Designing a Minibinder Against a DoxX Family Protein

The surface that the binder covers on its target, a DoxX family protein from Pseudomonadota, is mostly helical and rich in aromatic and aliphatic side chains, with a few polar and charged groups toward one end. The binder is a helical protein of 64 residues. All structures and binding changes described here are computed predictions, not experimental observations.

Target sequence: MFLSPTFEARLGKTGAGILRYSLVFFFLAFGLYKFTPHEAAAIAPLMAHSPVLFWAGPTLGEQGASNFIGVIEIAMGLMVATRSFAPRISALGSLGMAGALVTTLSFLFTTPGLDPQSSDAGFLLKDLTLLGAALWSAGEAFAAARVAPMQGGRFAMEAA

Starting binder sequence: SMQDTIDLIKEIAQALAELAAKIKREADENGEGDDEAIEDKIDDLTGFSITLNGVAAFLQHATN

Predicted complex (target, then binder):
Amino acid sequence: MFLSPTFEARLGKTGAGILRYSLVFFFLAFGLYKFTPHEAAAIAPLMAHSPVLFWAGPTLGEQGASNFIGVIEIAMGLMVATRSFAPRISALGSLGMAGALVTTLSFLFTTPGLDPQSSDAGFLLKDLTLLGAALWSAGEAFAAARVAPMQGGRFAMEAA
Amino acid sequence: SMQDTIDLIKEIAQALAELAAKIKREADENGEGDDEAIEDKIDDLTGFSITLNGVAAFLQHATN
């Protein structure tokens, strides 16, 4: 006795949807939250010690640096949400998310004095899972874009 | 303001849910309820709507 191929396919499709929209949720939610003074203050030391982002605070100010990252996160979230009609844009957004998640994970190694309590281990494990999801989302969407260039191009032109 | 942003997000989420419902009704009326491409579109709009409501809830909690 075994499960039907149709049920197995639906299970995978449901899981893929949850993964993709989990990425959208995190990037939109945390991106928008970066426009608050609370989040700007919370991330300032992480950015200051980052070899990628150390310049943002001195150049843009604390709130300005947070807003800058927030705009990028929102853009990537919105790009991933275009999967159904613009899979190449979704793929690029997913790839950008992977880069952002690598940068965020690096904060755990570059920021002195981070709390070593249990939250650090949970935080790192969660971001590794999100990175896996982002890489999967990029690969899946690039493959979909290869199938859809004729269809996607026609649809995008007509929608304009 | 952040509250205006939260309200806008909720409006967009509602519009997406209504669009998904409209597409589903039209597909059912045309005998296309089993079309995989239409079902995928409905699922995508529904998923994004749910996601946006989650974002609004998160922002509301974080700003209260």

The binder's second helix forms the starting interface. Its Glu39 and Asp40 make salt bridges with target Arg10 and Lys13, and its Asp44 hydrogen-bonds to target Tyr21 and Ser84. Further along, binder residues Phe48, Thr51, Val55, Phe58, Leu59 and Ala62 cover a hydrophobic stretch running from target Tyr21 to Tyr33. Each candidate carries mutations to the best binder so far, the incumbent, and is compared with it.

1. For binding to the target, the combination of Ile9 to Leu, Asp40 to Thr, Asp44 to Asn and Phe58 to Ile is predicted to be highly detrimental. No reliable pose emerges. The candidate gives up the charge that pairs with target Lys13, alters the hydrogen-bonding group at target Ser84, and removes a ring that touches four target residues. Any of these could be responsible.

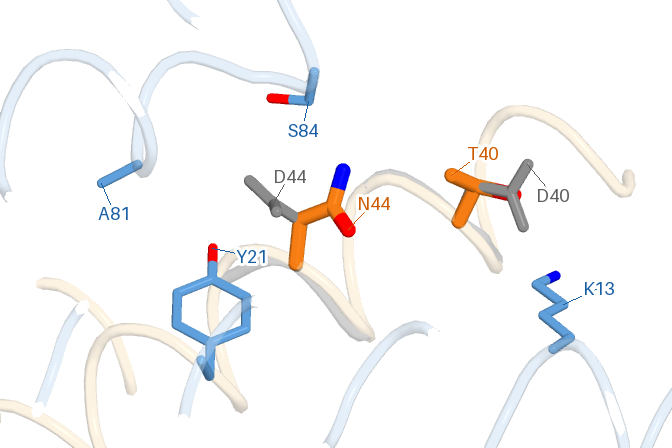
Asp44 to Asn and Asp40 to Thr, overlaid on the earlier pose near target Lys13, Tyr21 and Ser84, with old side chains gray, new ones orange and target residues blue. Here and below, any dashes link polar atoms that lie close in one sampled model; some don't hold up in repeat predictions, and the text doesn't count them.

2. The form with Met2 to Arg, Asp44 to Thr, Gly47 to Tyr and Thr51 to Trp is predicted to perform far worse than the incumbent. Its placement on the target is uncertain. Two large rings replace small residues facing target Tyr21, so crowding is plausible, but the loss of the Asp44 carboxylate may matter as much.

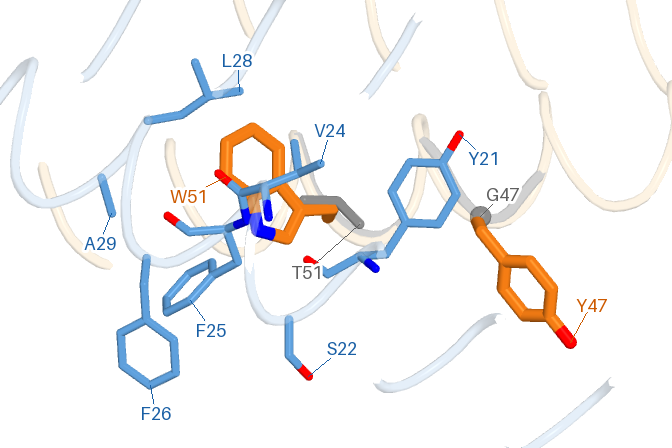
Thr51 to Trp and Gly47 to Tyr, overlaid on the earlier pose near target Tyr21, Val24 and Phe25.

3. If Val55 is changed to Phe, the binder is expected to bind much worse. Valine nestles among target Phe25, Leu28 and Ala29, whereas the mutant has no dependable pose. Both side chains are hydrophobic, which suggests that the ring is simply too large for the space.

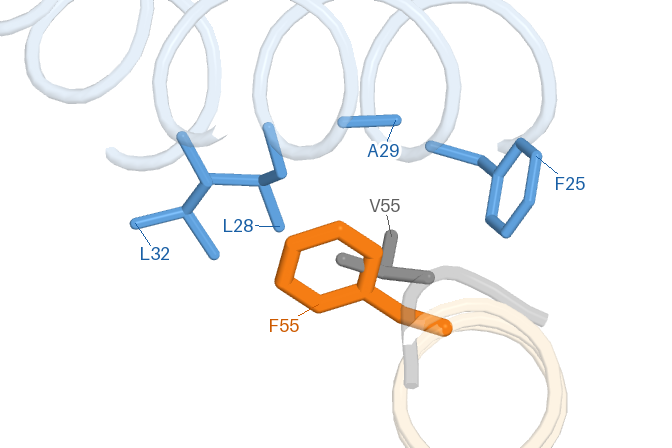
Val55 to Phe, with target Phe25, Leu28, Ala29 and Leu32.

4. Together, Ile9 to Leu and Thr46 to Ile improve predicted binding. Position 9, in the first helix, grazes target Leu32 before and after, and position 46 has no lasting target contact, so the contacts do not explain the gain. This candidate becomes the incumbent.

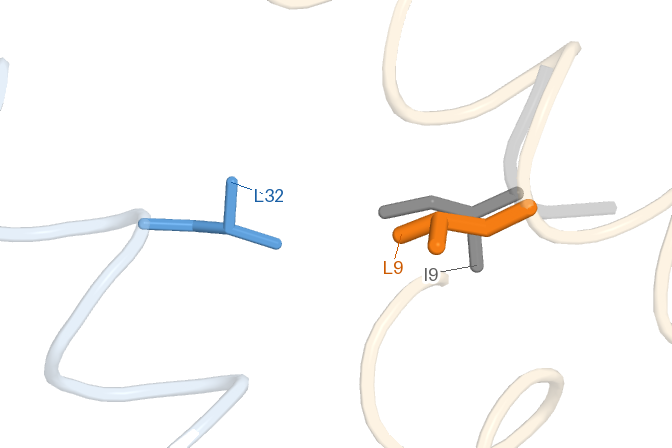
Ile9 to Leu, beside target Leu32.

5. Two mutations are made to the binder: Lys41 to Ser and Ala62 to Asp. The predicted outcome is a decline. Asp62 keeps alanine's contact with target Tyr33 and adds a hydrogen bond, but the short Ser41 hardly reaches target Ser84, against which lysine rests. The lost packing, or the cost of drawing a carboxylate out of water, may outweigh the new bond.

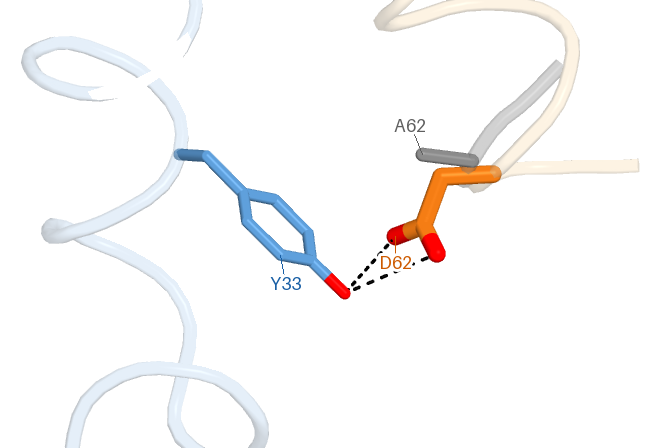
Ala62 to Asp, beside target Tyr33.

6. For binding to the target, Gly47 to Ala is predicted to be beneficial. Glycine only brushes target Tyr21, while alanine packs against it. The added methyl group probably fills a small gap, and it may also steady the second helix, since alanine favors helices more than glycine does. Ala47 is carried forward in the new incumbent.

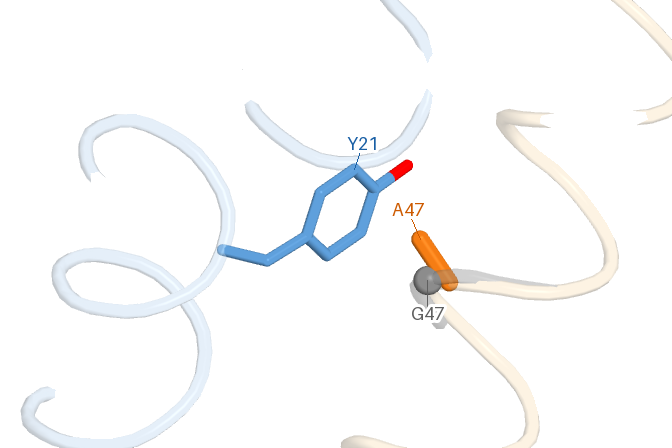
Gly47 to Ala, beside target Tyr21.

7. The form with Ala47 to Val and Thr51 to Leu performs far worse than the incumbent in the prediction. Val47 still meets target Tyr21, and Leu51 adds that residue to threonine's partners, target Val24 and Phe25. However, binder Asp44 loses its backbone hydrogen bond to target Tyr21 and its packing against Tyr21 and Ser84. The combined bulk may lever the helix out of position.

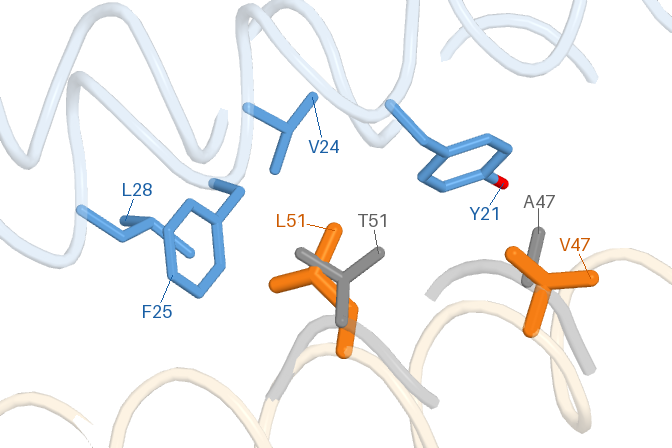
Thr51 to Leu and Ala47 to Val, with target Tyr21, Val24, Phe25 and Leu28.

8. If Ile38 is changed to Val, the binder is expected to bind about equally well. Neither side chain at this second-helix position holds a contact with the target, so trimming one methyl group leaves the incumbent in place.

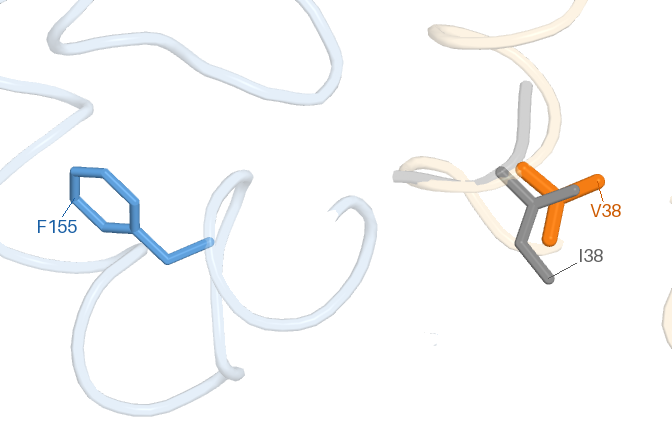
Ile38 to Val, with target Phe155.

9. Leu9 to Tyr greatly weakens predicted binding. In the incumbent, Leu9 now packs against target Leu32; with tyrosine, no trustworthy pose is found. A larger ring with a polar hydroxyl probably fits poorly where the aliphatic isoleucine and leucine are both accommodated.

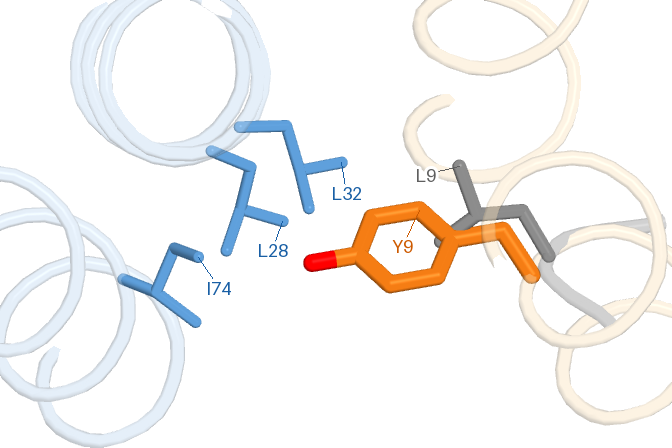
Leu9 to Tyr, with target Leu28, Leu32 and Ile74.

10. One mutation is made in the binder's loop: Glu32 to Leu. The predicted outcome is essentially no change. Neither residue engages the target, and although binder Leu9 loses its packing against target Leu32, this has no evident cost. The incumbent keeps its glutamate.

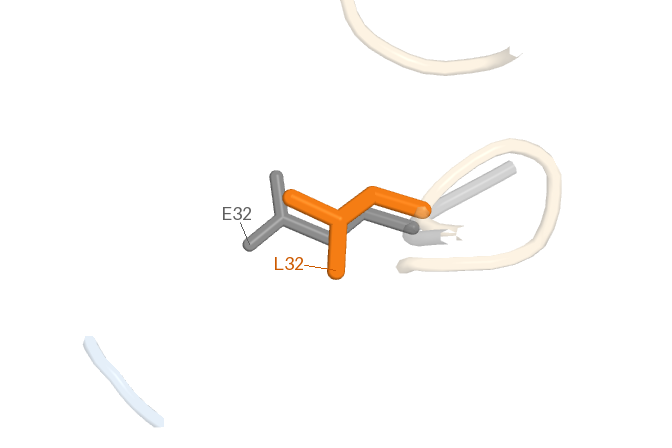
Glu32 to Leu, with no target residue close enough to be drawn.

11. For binding to the target, Gly33 to Ala is predicted to be neutral. The same substitution helps at position 47, but this loop position offers the methyl group no target partner. Glycine stays.

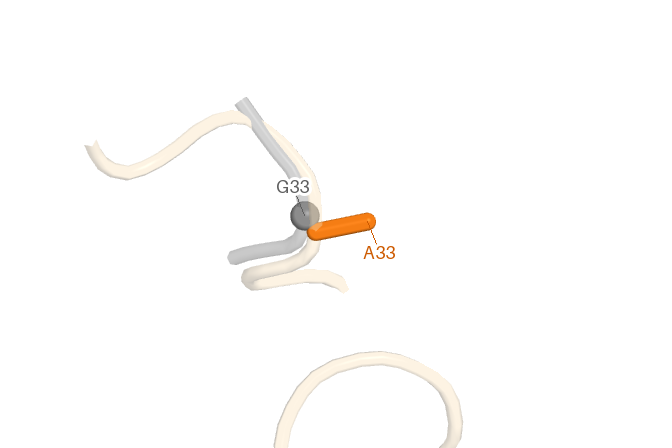
Gly33 to Ala, with no target residue close enough to be drawn.

12. The form with Ile38 to Phe and Leu45 to Gln is predicted to perform worse than the incumbent. Neither position has a stable target contact before or after. Binder Leu9 slips off target Leu32, but that also happens harmlessly in candidate 10. The cause may instead be disturbed packing within the binder.

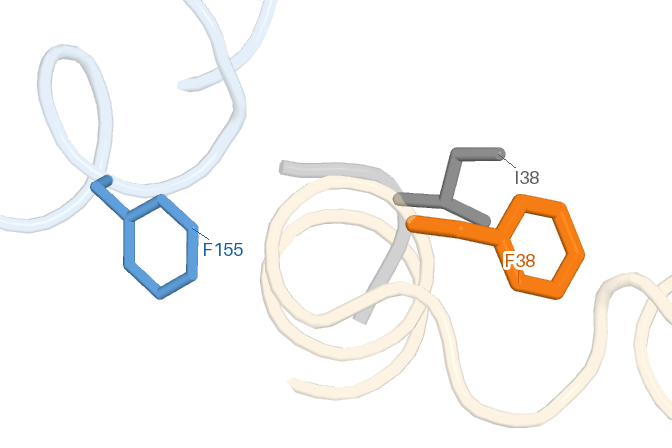
Ile38 to Phe, with target Phe155.

13. If the mutations Asp44 to Ile, Thr51 to Ile, Phe58 to Thr and Leu59 to Met are made, the binder is expected to bind much worse. The complex cannot be modelled with confidence. Isoleucine cannot supply the side-chain hydrogen bond to target Ser84, and threonine is a small substitute for a ring spanning target Phe25, Ala29 and Phe30. All four positions touch the target, so blame cannot be assigned to one.

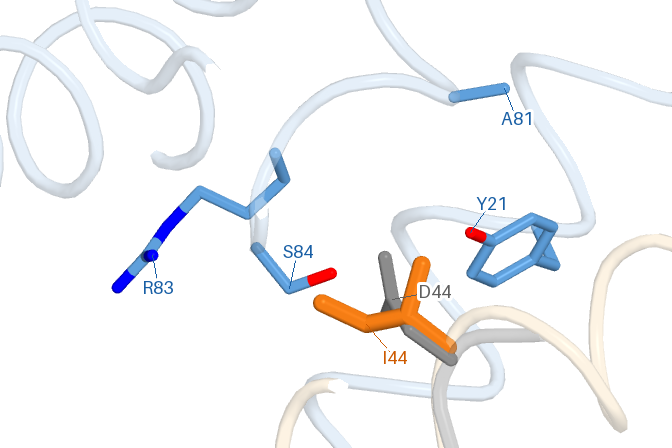
Asp44 to Ile, overlaid on the earlier pose near target Tyr21, Ala81, Arg83 and Ser84.

14. Together, Glu11 to Lys, Lys22 to Glu, Gln60 to Lys and His61 to Glu improve predicted binding. None of these positions, two in each helix, makes a sustained target contact, but binder Thr63 newly packs against target Tyr33. The rearranged charges may act indirectly, perhaps by settling the end of the second helix. All four pass into the new incumbent.

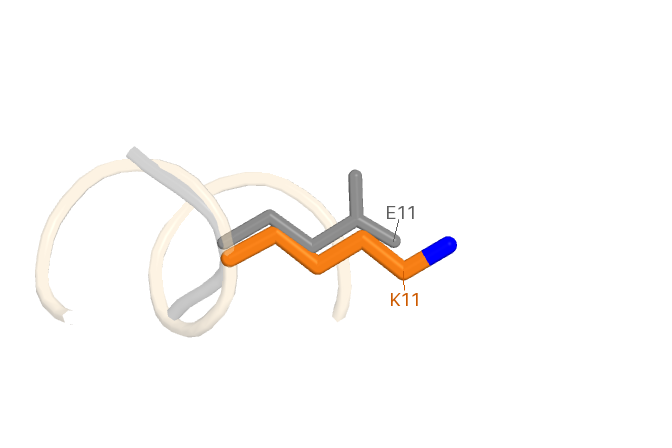
Glu11 to Lys, with no target residue close enough to be drawn.

15. One mutation is made to the binder: Gly54 to Gln. The predicted outcome is no appreciable change. Glutamine packs against target Phe25, which glycine only skims, yet the added contact brings no clear advantage and is not kept.

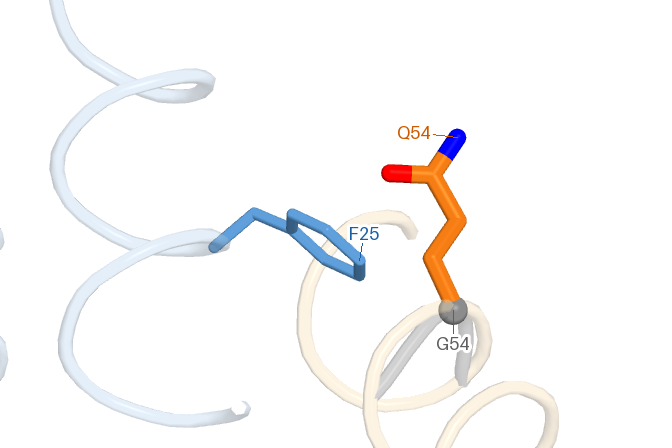
Gly54 to Gln, beside target Phe25.

16. For binding to the target, the pairing of Glu36 to Tyr with Gly54 to Met is predicted to be neutral. Tyr36 gives up glutamate's faint contact with target Lys13, while Met54 lies against target Phe25. Taken with candidate 15, this suggests that position 54 has room for a flexible side chain, polar or not, but gains little from it. The incumbent stands.

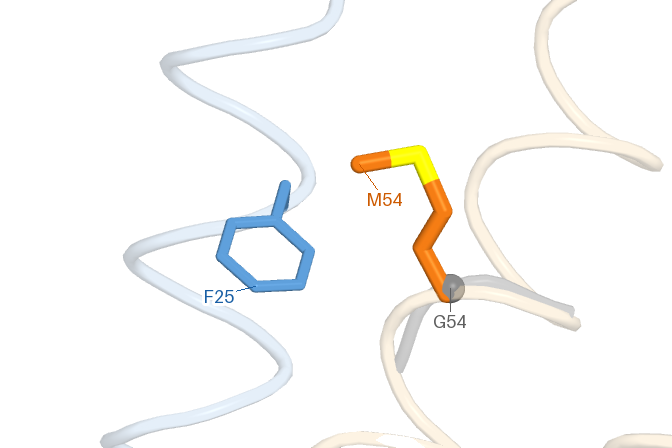
Gly54 to Met, beside target Phe25.

17. The form with Asp44 to Val, Leu45 to Trp, Ala47 to Asn and Ala62 to Leu is predicted to perform far worse than the incumbent. Asn47 and Leu62 retain the contacts with target Tyr21 and Tyr33, respectively. Val44 still touches target Ser84 but loses the hydrogen bonds to it and to target Tyr21. Trp45 lacks the contact that Leu45 now makes with target Phe85, binder Lys41 also leaves that ring, and binder Phe48 leaves target Tyr21 and Val24. This whole end of the interface appears to loosen.

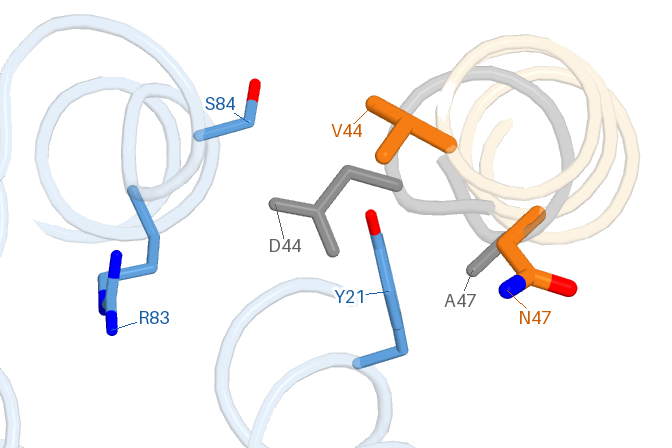
Asp44 to Val and Ala47 to Asn, with target Tyr21, Arg83 and Ser84.

18. If Lys41 is changed to His and Thr63 to Tyr, the binder is expected to bind much worse. Lysine lies along target Ser84 and Phe85, whereas histidine reaches only Ser84, and binder Leu45 loses Phe85 too. Tyr63 fails to keep threonine's contact with target Tyr33. Packing thins at both ends of the helix, and either loss could contribute.

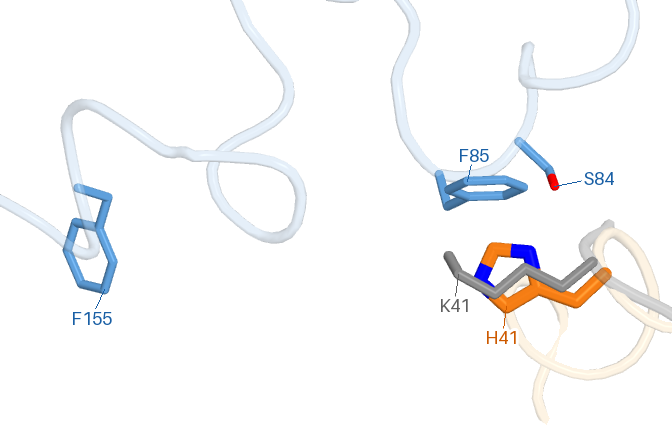
Lys41 to His, with target Ser84, Phe85 and Phe155.

19. Ala47 to Leu has little effect on predicted binding. Leucine keeps the contact with target Tyr21 and extends to target Gly17, but binder Lys41 and Leu45 both part from target Phe85. The gain and losses may cancel, and alanine is retained.

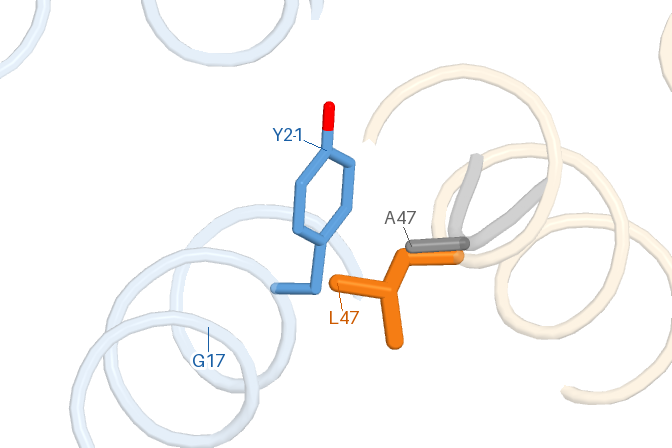
Ala47 to Leu, with target Gly17 and Tyr21.

The best design overall is candidate 14, which carries Leu9, Lys11, Glu22, Ile46, Ala47, Lys60 and Glu61. It is predicted to bind far better than the starting design, and its interface is modelled with confidence.

Final binder sequence: SMQDTIDLLKKIAQALAELAAEIKREADENGEGDDEAIEDKIDDLIAFSITLNGVAAFLKEATN

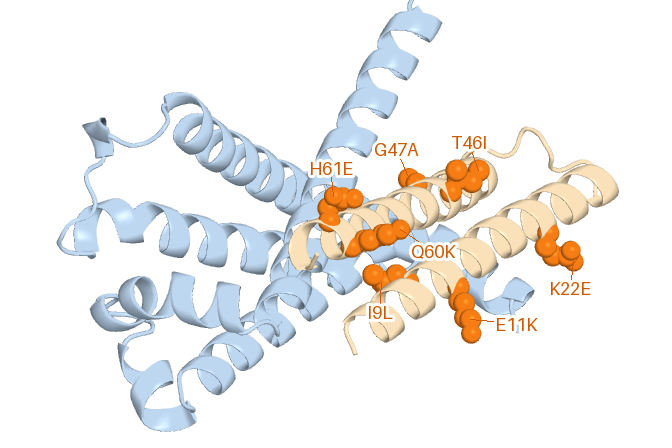
The final complex, with the target pale blue, the binder pale orange and the side chains that differ from the start shown as orange spheres.

The predictions favor a helix with polar anchors at one end and closely fitted hydrophobic packing along its length. Binder Asp40 pairs with target Lys13, and Asp44 hydrogen-bonds to target Tyr21 and Ser84. Every candidate that replaces Asp44 fares far worse, although none changes it alone. Nearby, the long side chains of binder Lys41 and Leu45 cover target Phe85.

Along the hydrophobic stretch, the favored binder has aromatic rings at 48 and 58, a compact threonine at 51, valine at 55, and Leu59, Ala62 and Thr63 against target Tyr33, with an aliphatic residue at 9 facing target Leu32. At 47, alanine is preferred to glycine, and leucine adds nothing further. The predictions argue most directly against aromatic bulk at 9 or 55, and also against enlarging 47 and 51 together. Extra contacts at 54 and the loop mutations tried bring no benefit, while some combinations largely outside the interface do help, for reasons the contacts leave open.